# Mutating a nanobody against a Rhodococcus YbaB/EbfC protein

The target is a YbaB/EbfC DNA-binding family protein from Rhodococcus.

Target sequence: MNSGHQMDLVVERATGMANHLEDALHNLTRARARVTHESGLVSVEVDENGGMSGLWITESIAHVDSRELAAMITATAARAAQMVADRRERILASLQAAFTD

Starting nanobody, numbered sequentially along the chain: QVQLVESGGGLVQPGGSLRLSCAASGFDIDEYIMNWVRQPPGKGLEWVSGIIVAVNLKVYADSVEGRFTIIRDNDKKMVYLQMTSLKTEDTAVYYCAKDYQIPFRSPYTPPPHEGQGTQVTVSS

Structure prediction before any mutation:
């Protein structure tokens, strides 16, 4: 009875850890961020590795200095990449906590 | 009205070079993204390269990076695609497109104002 109960608890922990790993892998491979600059002129999407996977402009860019537009693109891309990196870090921290108990 | 006319295609051997031209009329290219896309025989449209003309920001598909260069000439309302180190896989009809996005990947939904294209054939 006690050894059977202990075996059931070990199986439950192993199954829970497998579920956490599967959830984390799913979330890591789907981690994307799409950010629109506060001006509304530019949107950038980055993939799970922080690489750019989308770039959009509006018809209003004709009124924007080219150096300013380049800075908007760079800042928006950097923010999107940081959001994916932060989400990735939180997912990995959650996994680490689950496996250190 | 928006018009795009592609030219400069032809038959070339592997390793060769071609320069495609896109003549734009009816709009200012520095207000848009200009894309090059291609349609290989029997396949769908594949994005090749794009440029945010106003800031000269150029992007390329992985398959062509290092071999192709997109070039703007805003004064002449022209966009070019300089192609080098051509491979048989580059055989396609090439189109230029006015867009608000760089798609980065296939499948690609064509914009409403594409031209008739220019044929590039890479064959020994």
């Amino acid at each position: 009875m006690n050894s059977g109960h202990q075996m059931d608890l070990v199986v439950e922990r192993a199954t829970g850890m497998a579920n956490h790993l599967e959830d984390a892998l799913h979330n890591l491979t789907r981690a994307r961020a799409r950010v629109t600059h506060e001006s509304g002129l530019v949107s950038v999407e980055v993939d799970e590795n922080g690489g750019m996977s989308g770039l959009w402009i509006t018809e209003s860019i004709a009124h924007v200095d080219s150096r300013e537009l380049a800075a908007m693109i760079t800042a928006t891309a950097a923010r999107a990449a940081q959001m994916v990196a932060d989400r990735r870090e939180r997912i990995l921290a959650s996994l680490q906590a689950a496996f250190t108990d | 009205q928006v018009q795009l006319v592609e030219s400069g295609g032809g038959l070339v051997q592997p390793g060769g070079s071609l320069r495609l031209s896109c003549a734009a009329s009816g709009f200012d290219i520095d207000e848009y993204i200009m894309n090059w896309v291609r349609q290989p025989p029997g396949k769908g449209l594949e994005w090749v390269s794009g440029i945010i003309v106003a800031v000269n920001l150029k992007v390329y598909a992985d398959s062509v990076e290092g071999r192709f260069t997109i070039i703007r000439d805003n004064d002449k309302k022209m966009v070019y695609l300089q192609m080098t180190s051509l491979k048989t896989e580059d055989t396609a009809v090439y189109y230029c497109a006015k867009d608000y996005q760089i798609p980065f990947r296939s499948p690609y939904t064509p914009p409403p104002h594409e031209g008739q294209g220019t044929q590039v054939t890479v064959s020994s």

All structures and binding outcomes here are computed predictions, with no affinity measurements behind them.

## Y32->D

What would you expect if Y32->D were applied to the binder? Expect weaker binding, likely. In the template, meaning the best design so far, binder Y32 only grazes target I57 and I61. With D32, the candidate has no reliable placement on the target. A short, charged side chain may be a poor neighbour for these hydrophobic residues. The starting design remains the template.

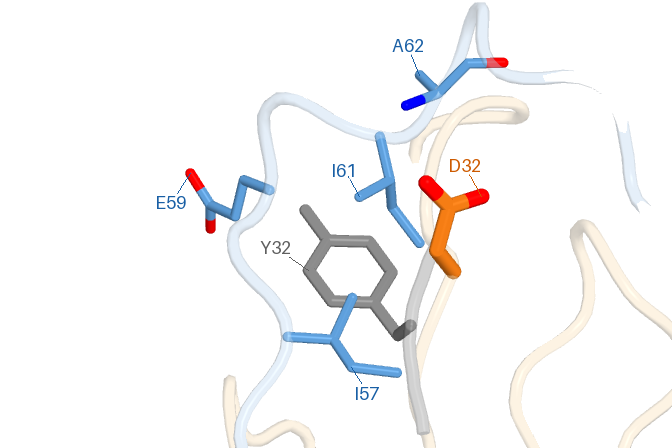
Y32->D near target I57, E59, I61 and A62, with the old side chain gray, the new one orange and target residues blue. Only one of the repeated predictions is pictured each time, with dashes for its possible hydrogen bonds; the discussion ignores those that don't recur across predictions.

## P103->R

Is P103->R a gain, a loss or neutral for binding? A predicted loss. Binder P103 makes only slight contact with target S53, yet the R103 candidate cannot be docked with confidence. Proline restricts the backbone, so its value may lie in shaping the binder's loop, which a flexible arginine would do less well. P103 stays.

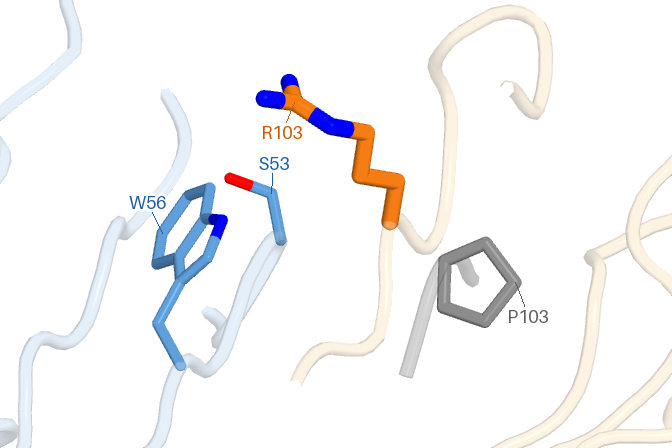
P103->R beside target S53 and W56.

## F104->H

Does F104->H make the binder less sticky toward the target? Yes, it is predicted to be less sticky. Binder F104 rests against target M52, S53 and G54, whereas H104 leaves the binding arrangement uncertain. Histidine keeps a ring but is more polar, which suggests that a ring alone does not satisfy this site. The mutation is dropped.

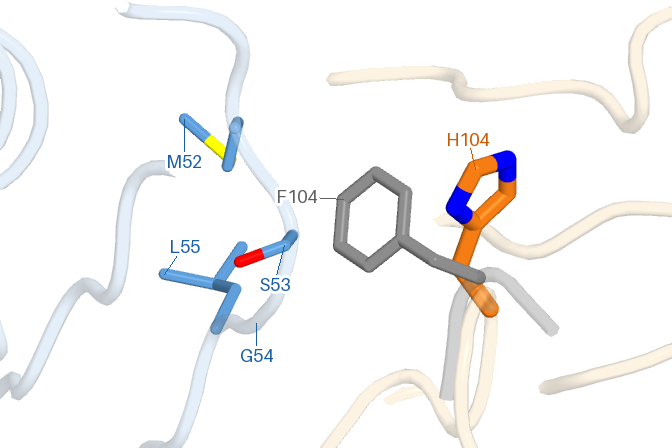
F104->H laid onto the template's pose, with target M52, S53, G54 and L55.

## I33->L

Is the I33->L candidate a stronger or weaker binder than the template? Weaker, by prediction. Binder I33 packs against target I57, and no dependable complex emerges with L33. The two side chains share their size and hydrophobic character but branch at different points, so shape near the backbone may matter. The template keeps I33.

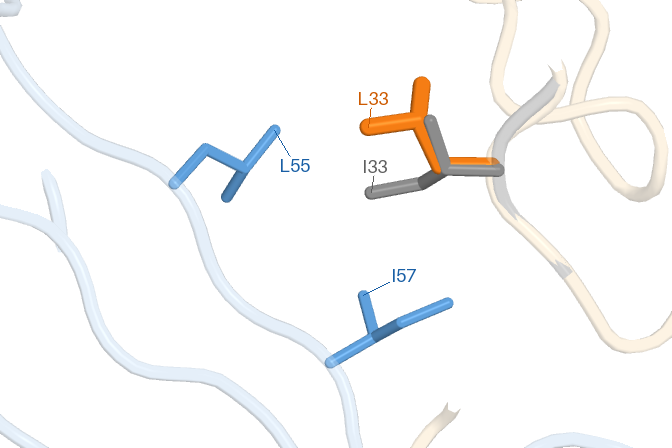
I33->L overlaid on the template's pose, near target L55 and I57.

## V55->Y

The V55->Y candidate binds better than the template: agree or disagree? Disagree; it is predicted to bind worse. Binder V55 sits against S66 and L69 on a target helix. With Y55, the nanobody finds no convincing position, plausibly because the large ring crowds a spot where valine fits. V55 is retained.

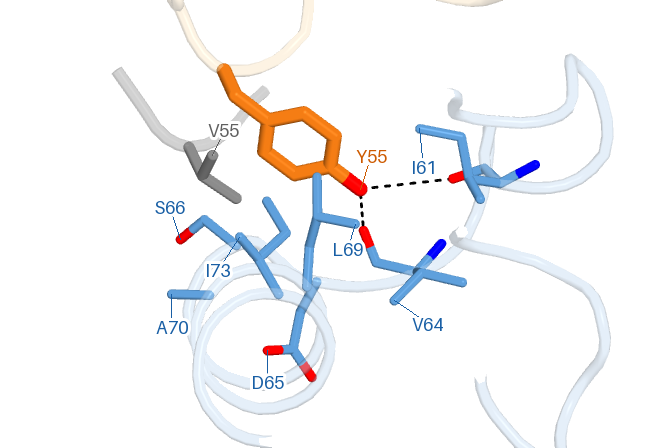
V55->Y among target residues including S66, L69, A70 and I73.

## Y100->H

What would you expect from Y100->H? Expect weaker binding, probably. Binder Y100 forms a backbone-to-backbone hydrogen bond with target I57 and lies against T58 and E59. The H100 complex is too uncertain to interpret. Histidine could offer the same backbone bond, so tyrosine's larger packing surface may be what is missed. Y100 stays.

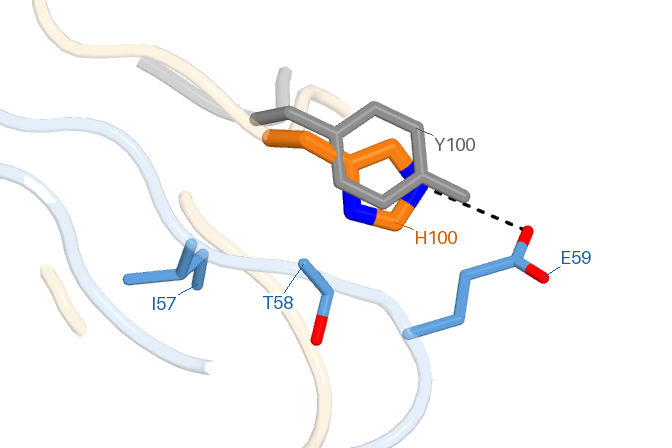
Y100->H alongside target I57, T58 and E59.

## Q101->E

Would you label Q101->E a gain, a loss or neutral? Neutral, as modelled. Binder Q101 both hydrogen-bonds to target W56 and packs against it. E101, similar in shape but negatively charged, keeps the packing without the bond, suggesting that this bond contributes little. The template is unchanged.

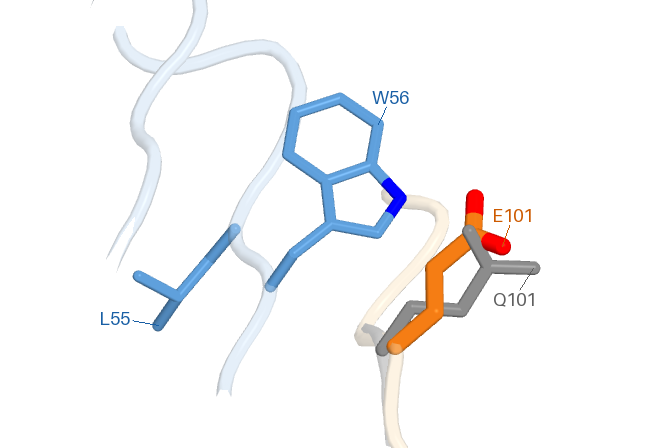
Q101->E next to target L55 and W56.

## Q101->I

With Q101->I, does the binder become less sticky? Yes, in the prediction it does. Where binder Q101 bonds to and leans on target W56, I101 yields no trustworthy arrangement. Since glutamate is tolerated, the missing hydrogen bond is an unlikely cause. Isoleucine branches right beside the backbone and may lie less easily along the tryptophan ring. Q101 is kept.

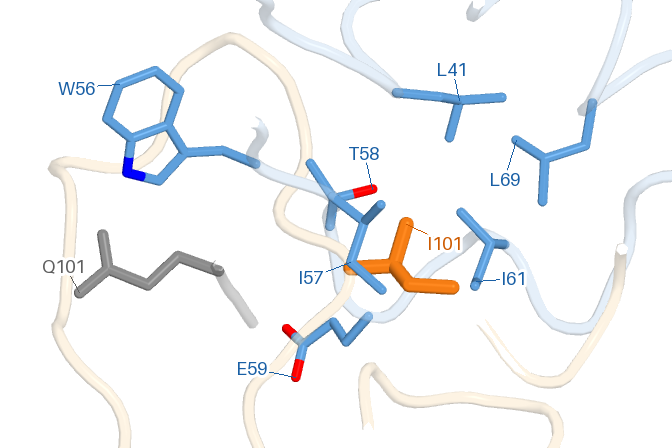
Q101->I laid onto the template's pose, with target residues including W56, I57 and T58.

## Y32->H

Does Y32->H give a stronger or weaker binder than the template? A weaker one, as computed. Binder Y32 lightly brushes target I57 and I61, and the H32 candidate has no well-defined binding position. Both histidine and aspartate fall short here, so tyrosine may support the binder's own loop; its slight target contacts do not explain the result. Y32 remains.

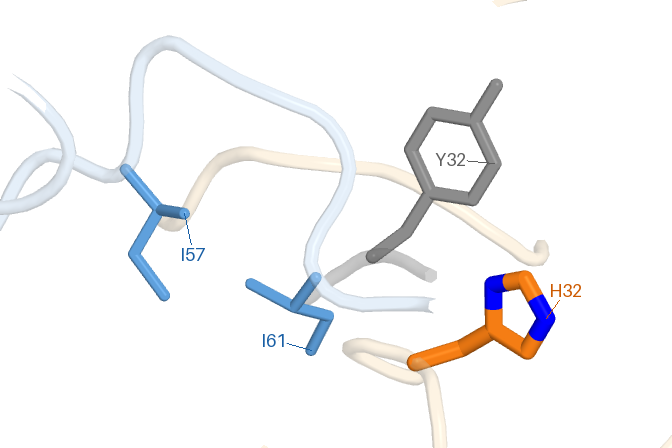
Y32->H near target I57 and I61.

## L57->T

L57->T improves on the template: agree or disagree? Disagree; predicted binding is worse. Binder L57 only just reaches target L55, but with T57 the nanobody cannot be placed reliably. A shorter, more polar side chain may give up useful hydrophobic cover, though so faint a contact is thin evidence. The template keeps L57.

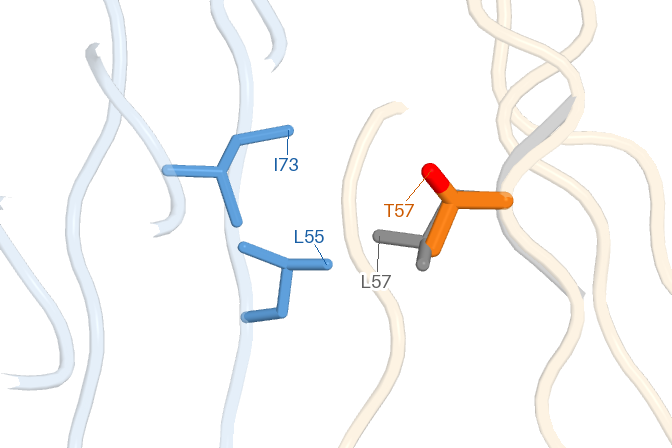
L57->T superimposed on the template's pose, with target L55 and I73.

## F104->V

What would you expect if the binder carried F104->V? Expect stronger binding, probably. Binder F104 spreads over target M52, S53 and G54. V104 packs only against S53 but adds a backbone-to-backbone hydrogen bond with it, and binder R105 gains such a bond to S53 too.

Valine is compact and favors an extended backbone, so it may let the loop pair with this target strand more closely than the ring of either phenylalanine or histidine allows. This candidate becomes the template.

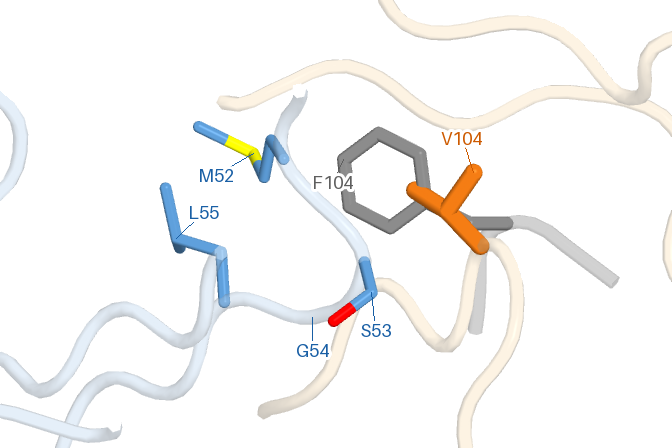
F104->V beside target M52, S53, G54 and L55.

## A54->K

Does A54->K count as a gain, a loss or neutral? A predicted gain. Binder A54 scarcely meets target S66 and L69. K54 packs against both and hydrogen-bonds to the backbone of target I61 and V64, while binder L57 gains contact with target I73.

Lysine seems suited to this site because its long hydrocarbon stem supplies packing and its amino tip can donate bonds to backbone carbonyls. K54 joins V104 in the template.

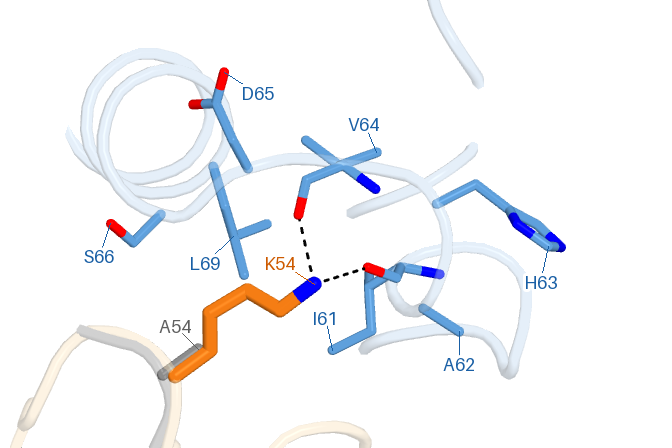
A54->K among target residues including I61, V64, S66 and L69.

## Q101->F

Is the binder less sticky with Q101->F? No, it is predicted to be about equally sticky. F101 loses binder Q101's hydrogen bond to target W56, but still packs there and also reaches target G54. Taken with glutamate and isoleucine on the earlier template, this suggests that fitting against W56 matters more than polarity. The mutation is not carried forward.

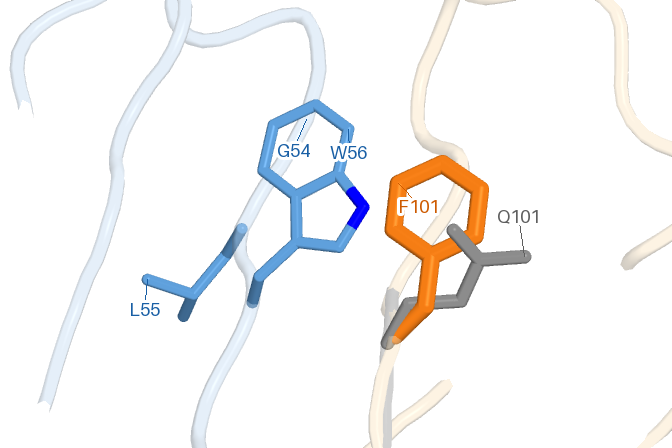
Q101->F with target G54, L55 and W56.

## R105->H

Is the R105->H candidate stronger or weaker than the template? Neither; its computed binding is about on par. Binder R105 forms a salt bridge with target D47, along with packing and a backbone-to-backbone bond at target S53. H105 preserves only the S53 contacts, so the salt bridge appears dispensable in this setting. R105 stays.

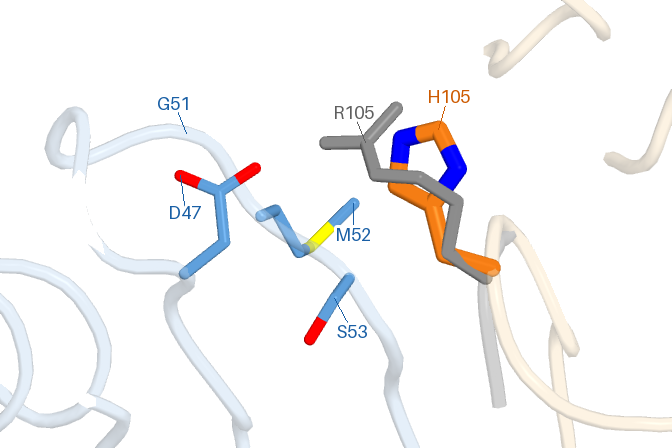
R105->H near target D47, G51, M52 and S53.

## E31->D

The E31->D candidate is a better binder than the template: agree or disagree? Agree, it is predicted to bind better. Binder E31 rests on target A62, and D31 does the same with an equal charge on a shorter side chain. The contacts do not account for the improvement. D31 enters the template alongside K54 and V104.

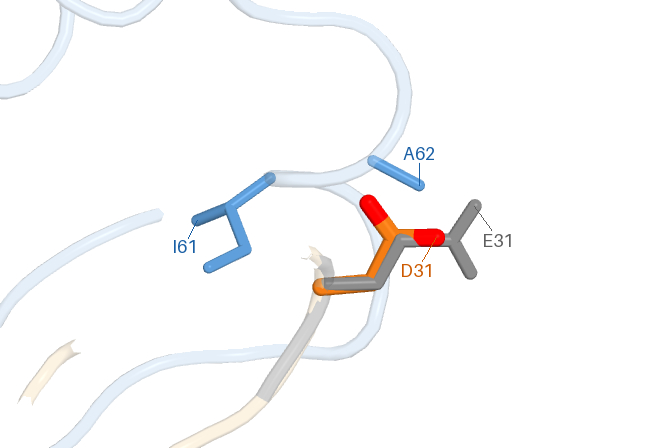
E31->D beside target I61 and A62.

## I52->L

What should you expect from I52->L? Expect roughly unchanged binding. Binder I52 packs against target L55. L52 keeps that contact and adds target I57, and binder I102 gains packing with L55. Meanwhile, target M52 loses its packing with binder V59 and the hydrogen bond from binder R105 to its backbone. The gains and losses may cancel, and the template keeps I52.

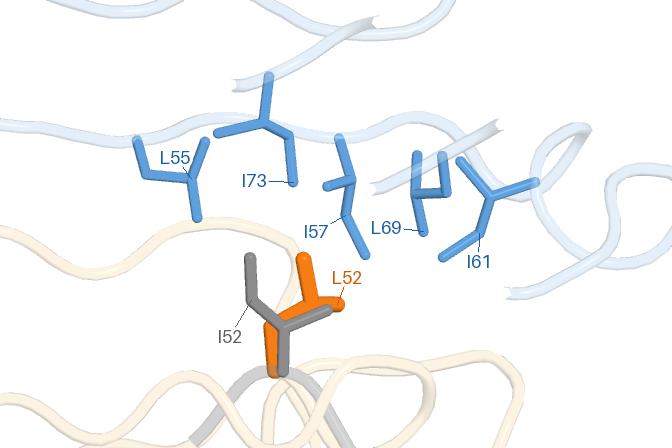
I52->L amid target L55, I57, I61, L69 and I73.

## I33->P

Is I33->P best labelled a gain, a loss or neutral? Neutral, by prediction. Binder P33 contacts target I57 as I33 does. Binder D31 gains a backbone-to-backbone bond with target I61, and binder Y32 and K54 gain packing with target S60 and I61, respectively. However, binder L57 parts from target I73, and binder V59 from target M52.

The interface seems to trade contacts in one area for another. Compact proline may fit where leucine does not, although their templates differ. I33 is retained.

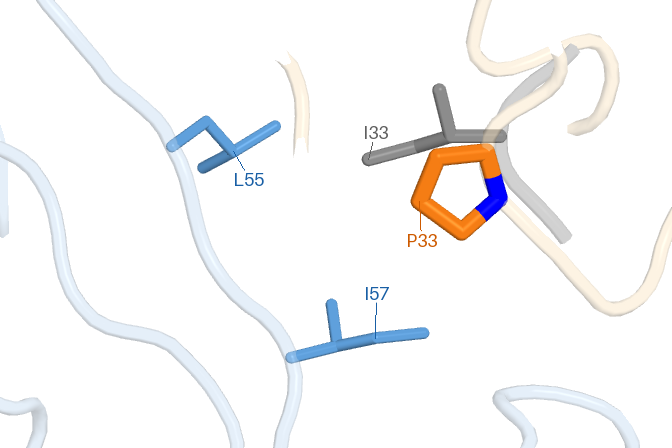
I33->P next to target L55 and I57.

## R105->L

Does R105->L leave the binder less sticky? Yes, less sticky as modelled. In this template, binder R105 forms a salt bridge with target D47, hydrogen-bonds to the backbone of target M52 and bonds through its own backbone to target R32. L105 loses these, keeping only the packing and backbone bond at target S53. Binder S106 also loses its hydrogen bonds to target E45 and S53.

Histidine is tolerated on an earlier template without the salt bridge, so the wider loss of polar contacts is the likelier cause. R105 stays.

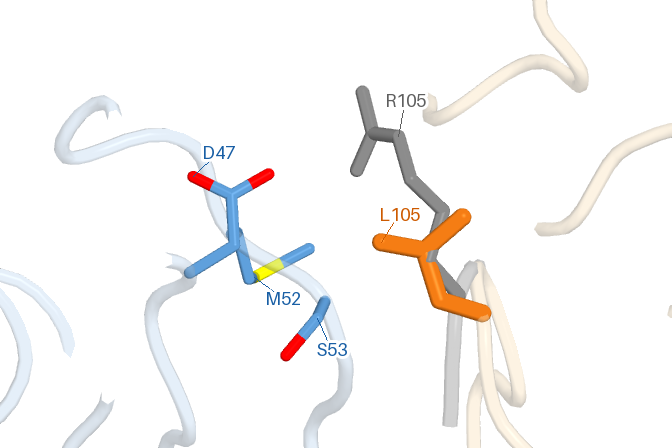
R105->L near target D47, M52 and S53.

## The resulting design

The best design combines F104->V, A54->K and E31->D. Its predicted binding is far better than the starting nanobody's, with moderate confidence in the modelled interface.

Final sequence: QVQLVESGGGLVQPGGSLRLSCAASGFDIDDYIMNWVRQPPGKGLEWVSGIIVKVNLKVYADSVEGRFTIIRDNDKKMVYLQMTSLKTEDTAVYYCAKDYQIPVRSPYTPPPHEGQGTQVTVSS

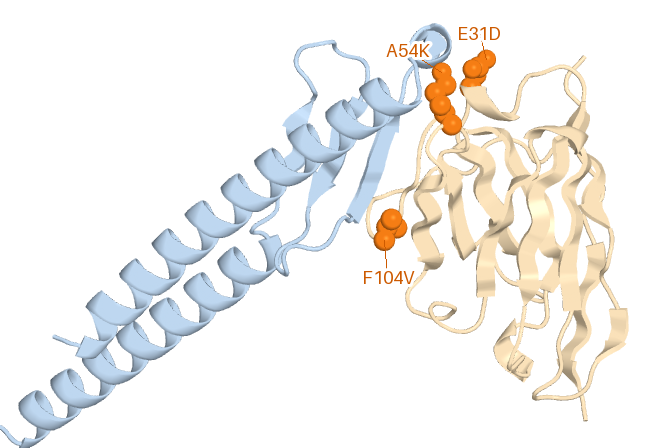
The whole final complex, with the target pale blue, the binder pale orange and the mutated side chains D31, K54 and V104 as orange spheres.

## What this target wants from a binder

The predictions favor a loop that pairs its backbone with the target strand from S53 to I57, through binder Y100, I102, R105 and S106. Along it, they prefer tyrosine at 100, a side chain that can lie against target W56 at 101, proline at 103 and compact valine at 104. Polar residues suit 105 and 106, near target D47 and E45.

Elsewhere, they favor hydrophobic binder residues at 33, 52, 55, 57 and 59, covering target I57, L55, L69, I73 and M52, respectively. Lysine at binder position 54 reaches the backbone of target I61 and V64, and aspartate is preferred to glutamate at binder position 31.

In the binder, the predictions argue against smaller polar replacements for Y32, L57, Y100 or F104, a bulky ring at 55, arginine at 103, isoleucine at 101 and leucine at 33 or 105. Even residues that hardly meet the target can be costly to replace.